# Editing an antibody against archaeal RNA polymerase subunit H

The target is subunit H of the archaeal DNA-directed RNA polymerase, the enzyme that copies DNA into RNA. The site, met here by an antibody Fv, spans helices, strands and their connecting loops.

Target sequence: MPDKKAPEHELIPEHSIISKKEGEEILSTYKVSRLQIPKIKAKDAALDGMGAKAGDIVKVTRADGSVNYRLVV

Starting antibody: VH: QVQLQQPGAELVKPGASVKLSCKASGYTSTNYLIHWVKQRPGRGLEWIGRINHEKGIAAYNEKFKSKATLTVDKPSSTAYMALSSLTSADSAVYYCARNENGFPELFAYWGQGTTLTVSS VL: QAVVTQESALTTSPGETVTLTCRSSTGAITDSHNVNWVQEKPDHLFTGLIGGISFRVPGVPARFSGSLIGDKAALTITGGQTEDEAIYFCALEIDDRWVFGGGTKLTVL

Structure prediction before any mutation:
């Protein structure tokens, strides 16, 4: 059972680990390398209980549906 | 290819409301964000908020939450910003700026701005 | 309230390298931040230059680059040109909101 420690409310957007295939599609679509996207540490409170590992790409979704991506380091 | 069309000028009286438009063209995706930015002479730039075109949901700078209302009309690809209870402090150039949702360059493409003059 | 600070003015010459900086009152700017650089030319002509920290907007000349220098974000113009005379703004995402710096007026003599 996943740990739900990361708070979910308007000040902490939803975080989800995306599949390797989805990650490659996003990077290809925007023509960016993994190194060009902003980083998030695996120990970040927002990723608590998700099993995030270095190299994963995290999709951050805000209440208005705006999205950004982060590379776990 | 992406273009954002804004009216050049609006003249309004204090106490009135105005609805400024930003029409996007040259783009087929509906998954984009429109940001609104205020510029007064000598005051730099202030981010007002953004609206998700596809979902119609906005996020605001708290300073502008009671002043501005952001909406979209999906069929015409037009974003709107309504400004209420206008005063001379609202006289400024208002820009829209656009990016694809999820793209790291949030302010890549700008409209040419609408000059709003609030004058009795 | 977060304040984003830039040099008010810098002067350079054609062919020279100049670096503009962007500092946050909330702490160091790191590779976990999203920083944008935009250029304003006369008659309110705005164009985006850099997204993230270092992602150059397609079509922007290669002489423009973004980076981190110490606790600050930086925009470097390598081999500046007379048409680079403009006002340069950085914008920083803080708590899902954007804050613009005051802008740096770059003069190219």
């Amino acid at each position: 059972m996943p740990d739900k420690k990361a708070p979910e409310h308007e000040l902490i957007p939803e975080h989800s680990i995306i599949s390797k295939k989805e990650g490659e599609e996003i990077l290809s679509t925007y023509k960016v390398s993994r190194l060009q996207i902003p980083k998030i540490k695996a120990k970040d409170a927002a990723l608590d209980g998700m099993g995030a590992k270095a190299g994963d790409i995290v999709k951050v979704t805000r209440a208005d549906g705006s999205v950004n991506y982060r590379l776990v380091v | 290819q992406v273009q954002l069309q804004q009216p050049g000028a609006e003249l309004v009286k204090p106490g009135a409301s105005v609805k400024l438009s930003c029409k996007a063209s040259g783009y087929t995706s509906t998954n984009y964000l429109i940001h609104w930015v205020k510029q007064r002479p000598g005051r730099g730039l202030e981010w007002i908020g953004r609206i998700n075109h596809e979902k119609g949901i906005a996020a605001y700078n708290e300073k502008f939450k009671s002043k501005a209302t952001l909406t979209v009309d999906k069929p015409s690809s037009t974003a709107y910003m309504a400004l209420s209870s206008l005063t001379s402090a609202d006289s400024a150039v208002y820009y829209c700026a656009r990016n694809e949702n999820g793209f790291p360059e949030l302010f890549a493409y700008w409209g040419q701005g609408t000059t709003l003059t609030v004058s009795s | 309230q977060a304040v984003v600070t830039q040099e008010s003015a810098l002067t350079t010459s054609p062919g020279e390298t100049v670096t503009l900086t962007c500092r946050s009152s909330t702490g160091a700017i790191t590779d976990s931040h999203n920083v944008n650089w935009v250029q304003e030319k006369p008659d309110h002509l705005f164009t985006g230059l850099i997204g993230g920290i270092s992602f150059r907007v397609p079509g922007v000349p290669a002489r423009f680059s973004g980076s981190l220098i110490g606790d600050k974000a930086a925009l470097t113009i390598t081999g500046g040109q007379t048409e680079d005379e403009a006002i340069y703004f950085c914008a920083l995402e803080i708590d899902d909101r954007w804050v613009f710096g005051g802008g740096t007026k770059l003069t190219v003599l």

Numbering runs sequentially along each chain. Initially, the heavy chain meets target Y30 and the stretch from R62 to V67, while the light chain reaches target V32, K39, R62 and R70. All structures and binding effects are computed, with none tested by experiment. Each mutant is compared with the parent sequence, the best design so far.

## 1. Heavy F103→S

Would heavy F103→S strengthen the antibody's predicted grip?

Yes, modeled binding strengthens, and the edit is kept. In CDR-H3, serine rests against target Y30 as phenylalanine did, but the pose shifts and heavy P104 reaches target V32. The smaller side chain may let the loop settle better.

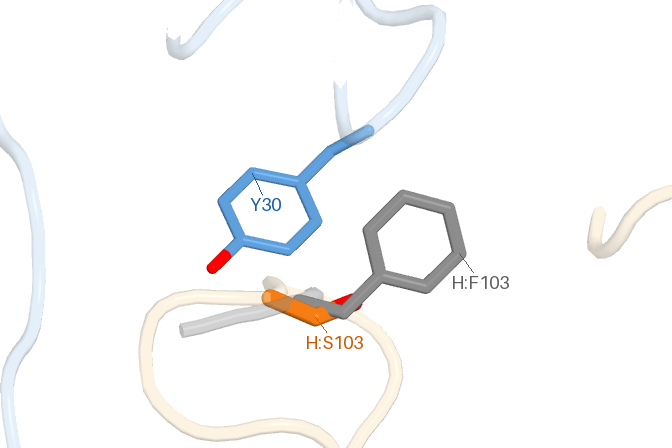
Heavy F103→S, with the old side chain gray, the new one orange and target Y30 blue. Only one of the repeated predictions is pictured each time, with dashes for its possible hydrogen bonds; the description keeps to bonds found in a majority of the models.

## 2. Heavy P104→F / light I53→T

Is heavy P104→F / light I53→T predicted to improve on the parent sequence?

Yes, it is an improvement, and both edits carry forward. Proline met only target V32, whereas phenylalanine lies against target Y30, V32, I37, P38 and Y69. Light 53, in CDR-L2, makes no steady contact before or after. An aromatic ring plausibly suits this hydrophobic patch, though neither edit is tested alone.

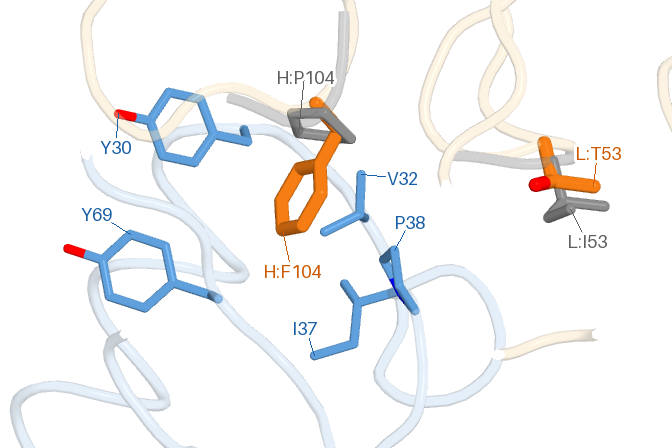
Heavy P104→F / light I53→T, with target Y30, V32, I37, P38 and Y69.

## 3. Light S32→M

What is the expected effect of light S32→M on binding?

None, roughly, so the parent sequence stays. This CDR-L1 position keeps its backbone hydrogen bond to target R70. Methionine adds contact with target K39 and K41, to no evident benefit.

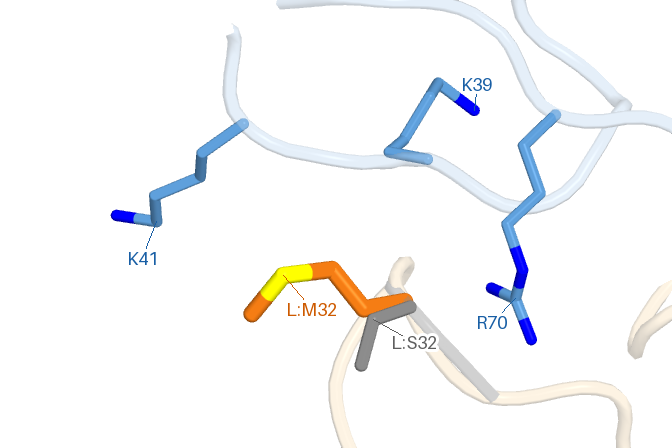
Light S32→M, with target K39, K41 and R70.

## 4. Heavy G102→Y / light H33→V

Would heavy G102→Y / light H33→V tighten the modeled grip?

No, it weakens greatly. Tyrosine trades glycine's backbone hydrogen bond with target V67 for bonds to target G65 and S66, and light 33 stops grazing target P38. The pose shifts: heavy R50 loses its bond to target S66, and heavy N101 its bonds to target Y30 and G65. New contacts, including a salt bridge from heavy E105 to target R62, apparently cannot compensate.

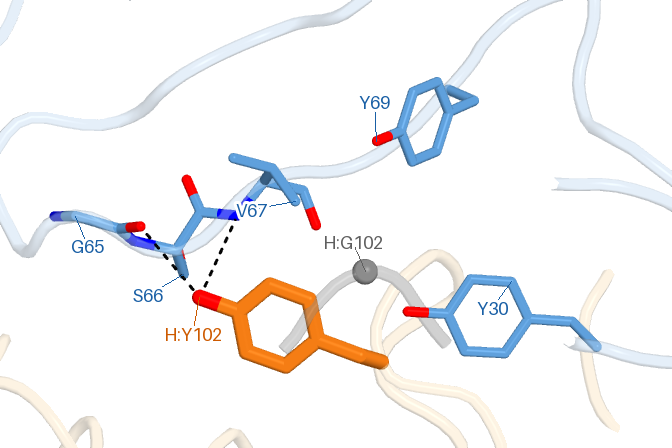
Heavy G102→Y, with target Y30, G65, S66, V67 and Y69.

## 5. Heavy F104→Y / light F55→N

Is heavy F104→Y / light F55→N expected to beat the parent sequence?

No, it is a large step backward. The pose moves, and heavy 104 leaves the hydrophobic patch, only brushing target N68. Light 55 exchanges contact with target V32 for hydrogen bonds to target Q36. The tyrosine hydroxyl may be hard to bury, but either edit could be responsible.

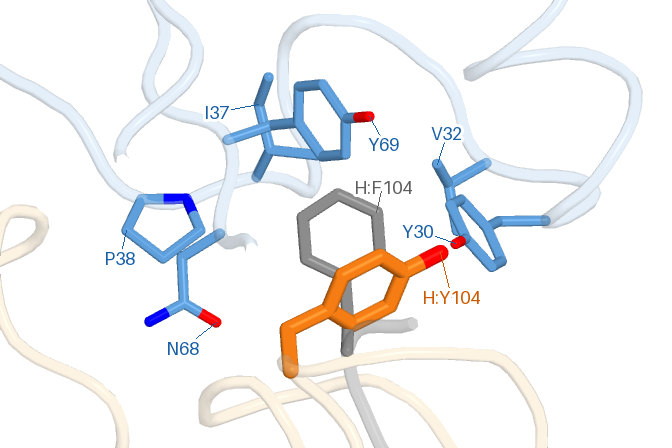
Heavy F104→Y, with target Y30, V32, I37, P38, N68 and Y69.

## 6. Heavy A59→M / heavy F104→R

Which word describes predicted binding after heavy A59→M / heavy F104→R?

Decline, and a steep one. Heavy 59 touches target D64 either way. Arginine retains target V32 and I37 but loses Y30, P38 and Y69, suggesting that a flexible, charged side chain replaces the ring poorly, though its effect is not isolated.

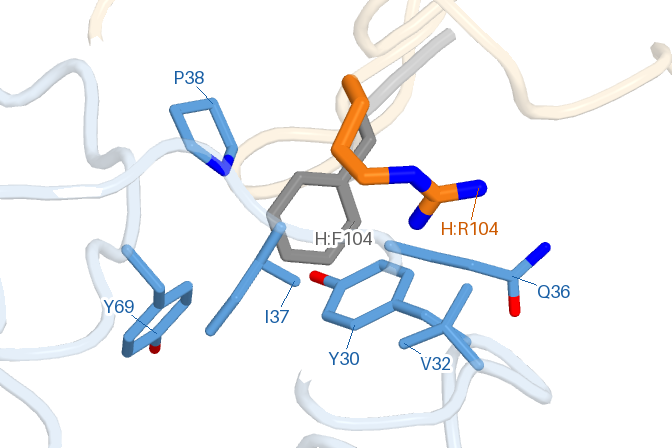
Heavy F104→R, with target Y30, V32, Q36, I37, P38 and Y69.

## 7. Light S32→W

Would light S32→W strengthen computed binding?

No, it weakens it. The backbone bond to target R70 survives, and tryptophan adds contact with target K39. These contacts do not explain the loss.

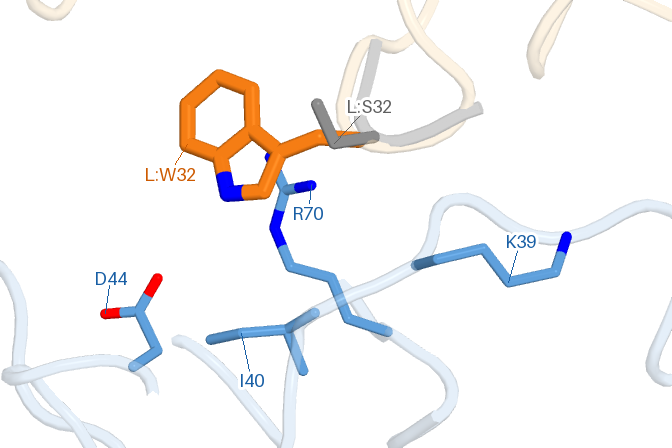
Light S32→W, with target K39, I40, D44 and R70.

## 8. Light N34→D

Is the light N34→D mutant a predicted improvement?

No, it is a major setback. Asparagine only grazed target P38; aspartate sits against it, and light S32 loses its backbone bond to target R70. Placing a charge beside nonpolar proline may be costly.

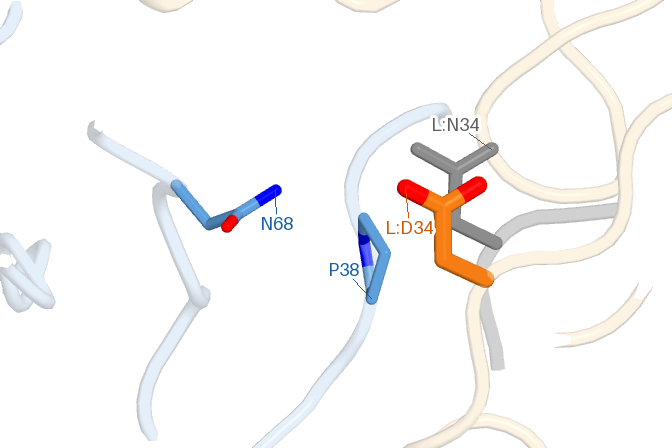
Light N34→D, with target P38 and N68.

## 9. Light D31→T

What change in binding is expected from light D31→T?

None to speak of, and the edit is not kept. Threonine preserves both the packing and the backbone-to-backbone hydrogen bond with target K39, so the negative charge appears dispensable.

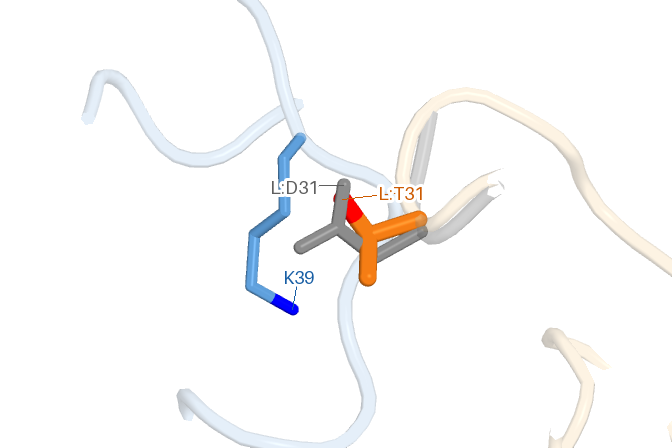
Light D31→T, with target K39.

## 10. Heavy G102→D

Would heavy G102→D give a firmer predicted hold?

No, a far weaker one. Aspartate leans on target Y30, but the backbone pairing with target V67 disappears. This lone edit suggests that the pairing depends on glycine's small size or flexibility.

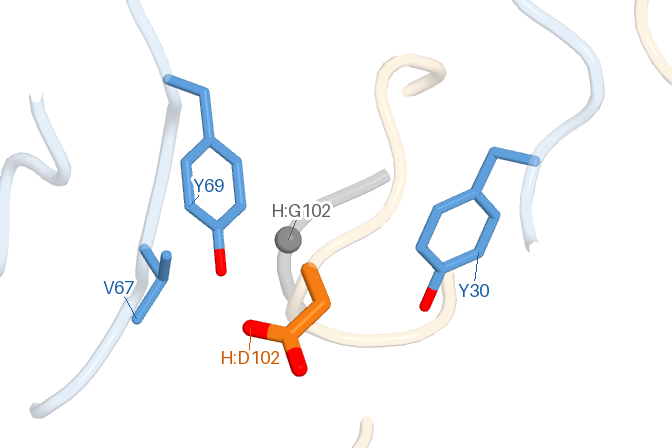
Heavy G102→D, with target Y30, V67 and Y69.

## 11. Light S32→A / light D96→S

Is light S32→A / light D96→S predicted to outdo the parent sequence?

No, they are roughly equal, and the parent sequence stays. Alanine keeps the backbone bond to target R70. In CDR-L3, serine replaces the salt bridge to target R62 with a hydrogen bond, perhaps sufficient because light E93 still pairs with that arginine.

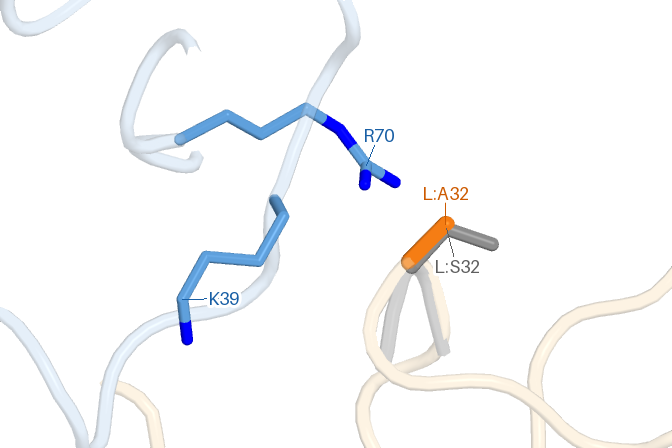
Light S32→A, with target K39 and R70.

## 12. Heavy G102→Y / light E93→D

Which word sums up modeled binding after heavy G102→Y / light E93→D?

Decline, by a wide margin. Light 93 keeps its salt bridge to target R62. Tyrosine meets target Y30 and Y69 but forfeits the backbone bond to target V67, while the pose shifts and heavy R50 and N101 again lose hydrogen bonds. Losing glycine is the likelier cause.

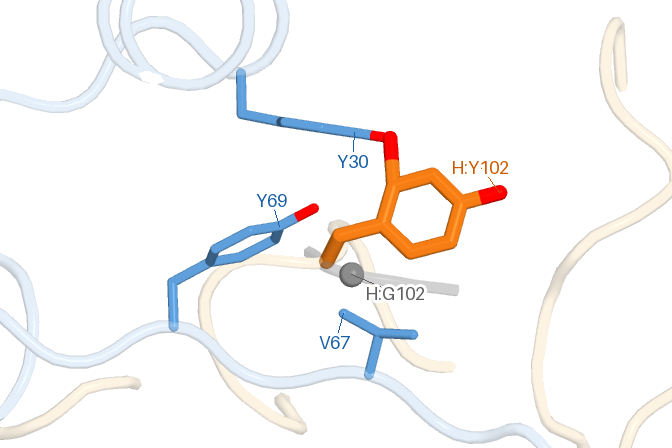
Heavy G102→Y, with target Y30, V67 and Y69.

## 13. Light N34→F / light G52→Y

Would light N34→F / light G52→Y strengthen the expected grip?

No, it weakens sharply. The original residues lightly touch target P38 and Q36, respectively. The mutant cannot be placed reliably on the target, so its contacts are unknown, and crowding by the rings is only a guess.

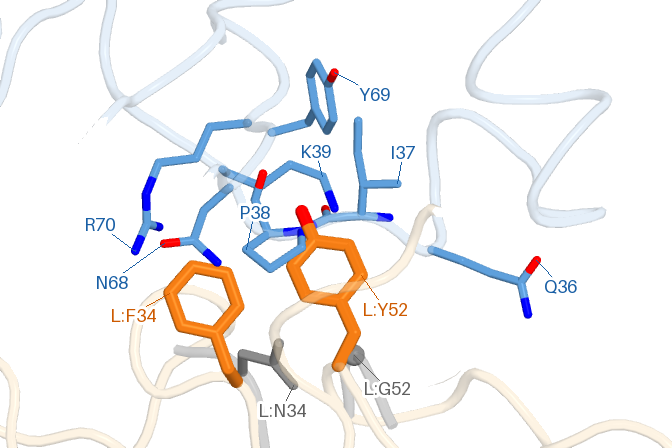
Light N34→F / light G52→Y laid onto the parent sequence's pose, with target Q36, I37, P38, K39, N68, Y69 and R70.

## 14. Heavy L33→N / heavy G56→W

Does the prediction favor heavy L33→N / heavy G56→W over the parent sequence?

No, it is a long step backward. Leucine in CDR-H1 rested on target S66, while asparagine merely skims target D64 and S66. Heavy 56 has no steady contact in either form. Heavy S103 gains a backbone bond with target Y69, but heavy R50 and N101 lose hydrogen bonds. Leucine may support that network, although tryptophan could also disturb it.

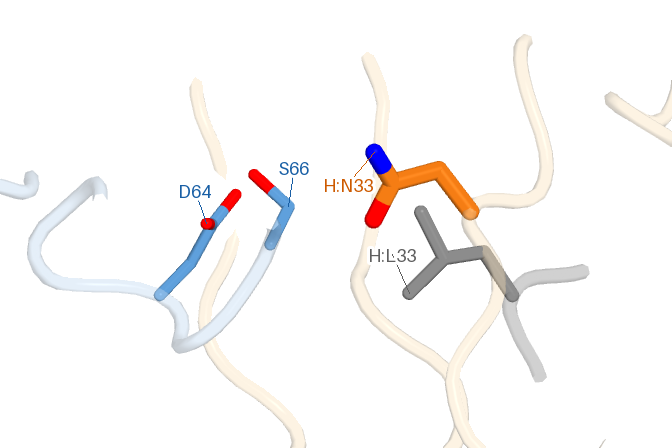
Heavy L33→N, with target D64 and S66.

## 15. Heavy E105→V / light F55→V

What does heavy E105→V / light F55→V bring to predicted binding?

Improvement, and both edits are kept. Valine at light 55 retains contact with target V32 and adds target Q36. Heavy 105 has no lasting target contact before or after. A compact nonpolar side chain may fit CDR-L2 better, or removing the CDR-H3 charge may help indirectly; the effects cannot be separated.

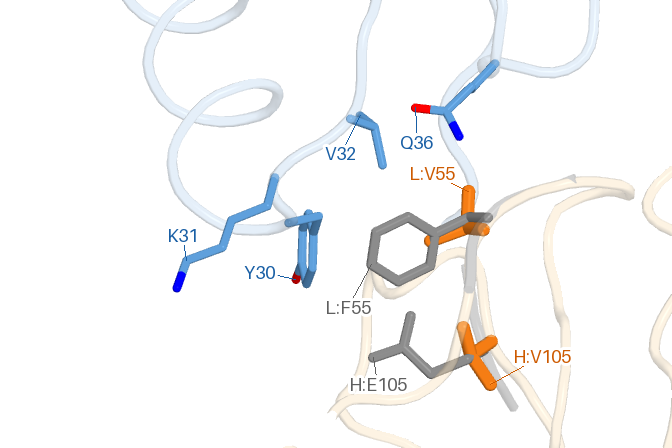
Heavy E105→V / light F55→V, with target Y30, K31, V32 and Q36.

## 16. Heavy G102→L / light N34→S

Would heavy G102→L / light N34→S tighten the computed grip?

No, it loosens greatly. Light 34 still just brushes target P38. Leucine loses the backbone bond to target V67 and only skims that residue and target Y30, N68 and Y69, again suggesting a need for glycine.

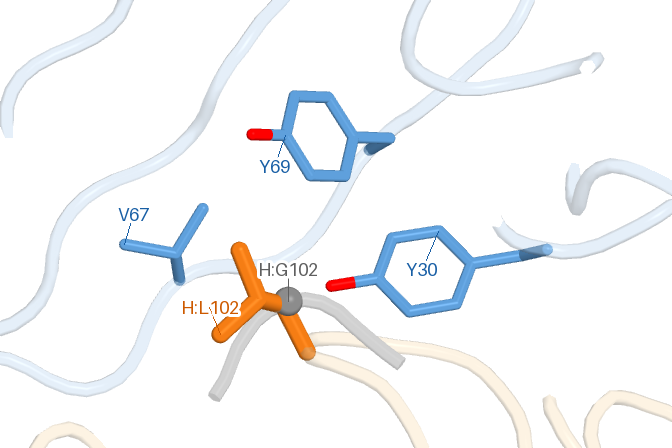
Heavy G102→L, with target Y30, V67 and Y69.

## What the target wants from a binder

The best design is mutant 15, predicted to bind far better than the start, with a confidently modeled interface. It carries heavy F103→S / P104→F / E105→V and light I53→T / F55→V.

Final antibody: VH: QVQLQQPGAELVKPGASVKLSCKASGYTSTNYLIHWVKQRPGRGLEWIGRINHEKGIAAYNEKFKSKATLTVDKPSSTAYMALSSLTSADSAVYYCARNENGSFVLFAYWGQGTTLTVSS VL: QAVVTQESALTTSPGETVTLTCRSSTGAITDSHNVNWVQEKPDHLFTGLIGGTSVRVPGVPARFSGSLIGDKAALTITGGQTEDEAIYFCALEIDDRWVFGGGTKLTVL

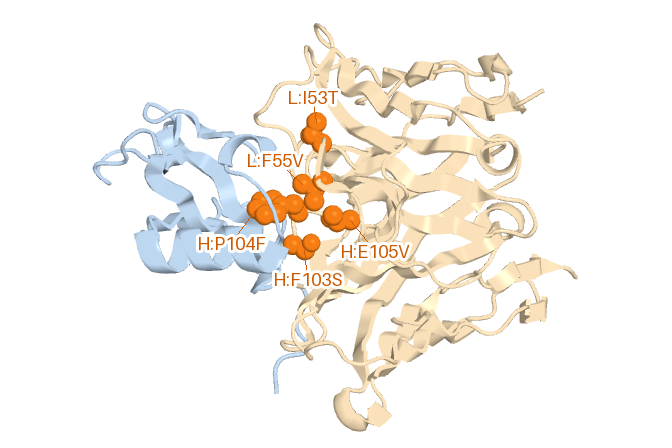
The final complex, with the target pale blue, the antibody pale orange and side chains that differ from the start as orange spheres.

The predictions favor a CDR-H3 with glycine at heavy 102 to pair with the backbone of target V67, a small serine at heavy 103, and phenylalanine at heavy 104 against target I26, Y30, V32, I37, P38 and Y69. Nonpolar heavy L33 and hydrogen-bonding heavy R50 and N101 hold target D64 to V67. Acidic light E93 meets target R62, and compact light V55 covers target V32 and Q36. Light 31 and 32 bond through their backbones and tolerate some variation.

The predictions disfavor replacing heavy G102, aspartate at light 34 and tryptophan at light 32. On the evidence of paired edits only, they also disfavor tyrosine or arginine at heavy 104, asparagine at heavy 33, and aromatic rings at light 34 and 52 together.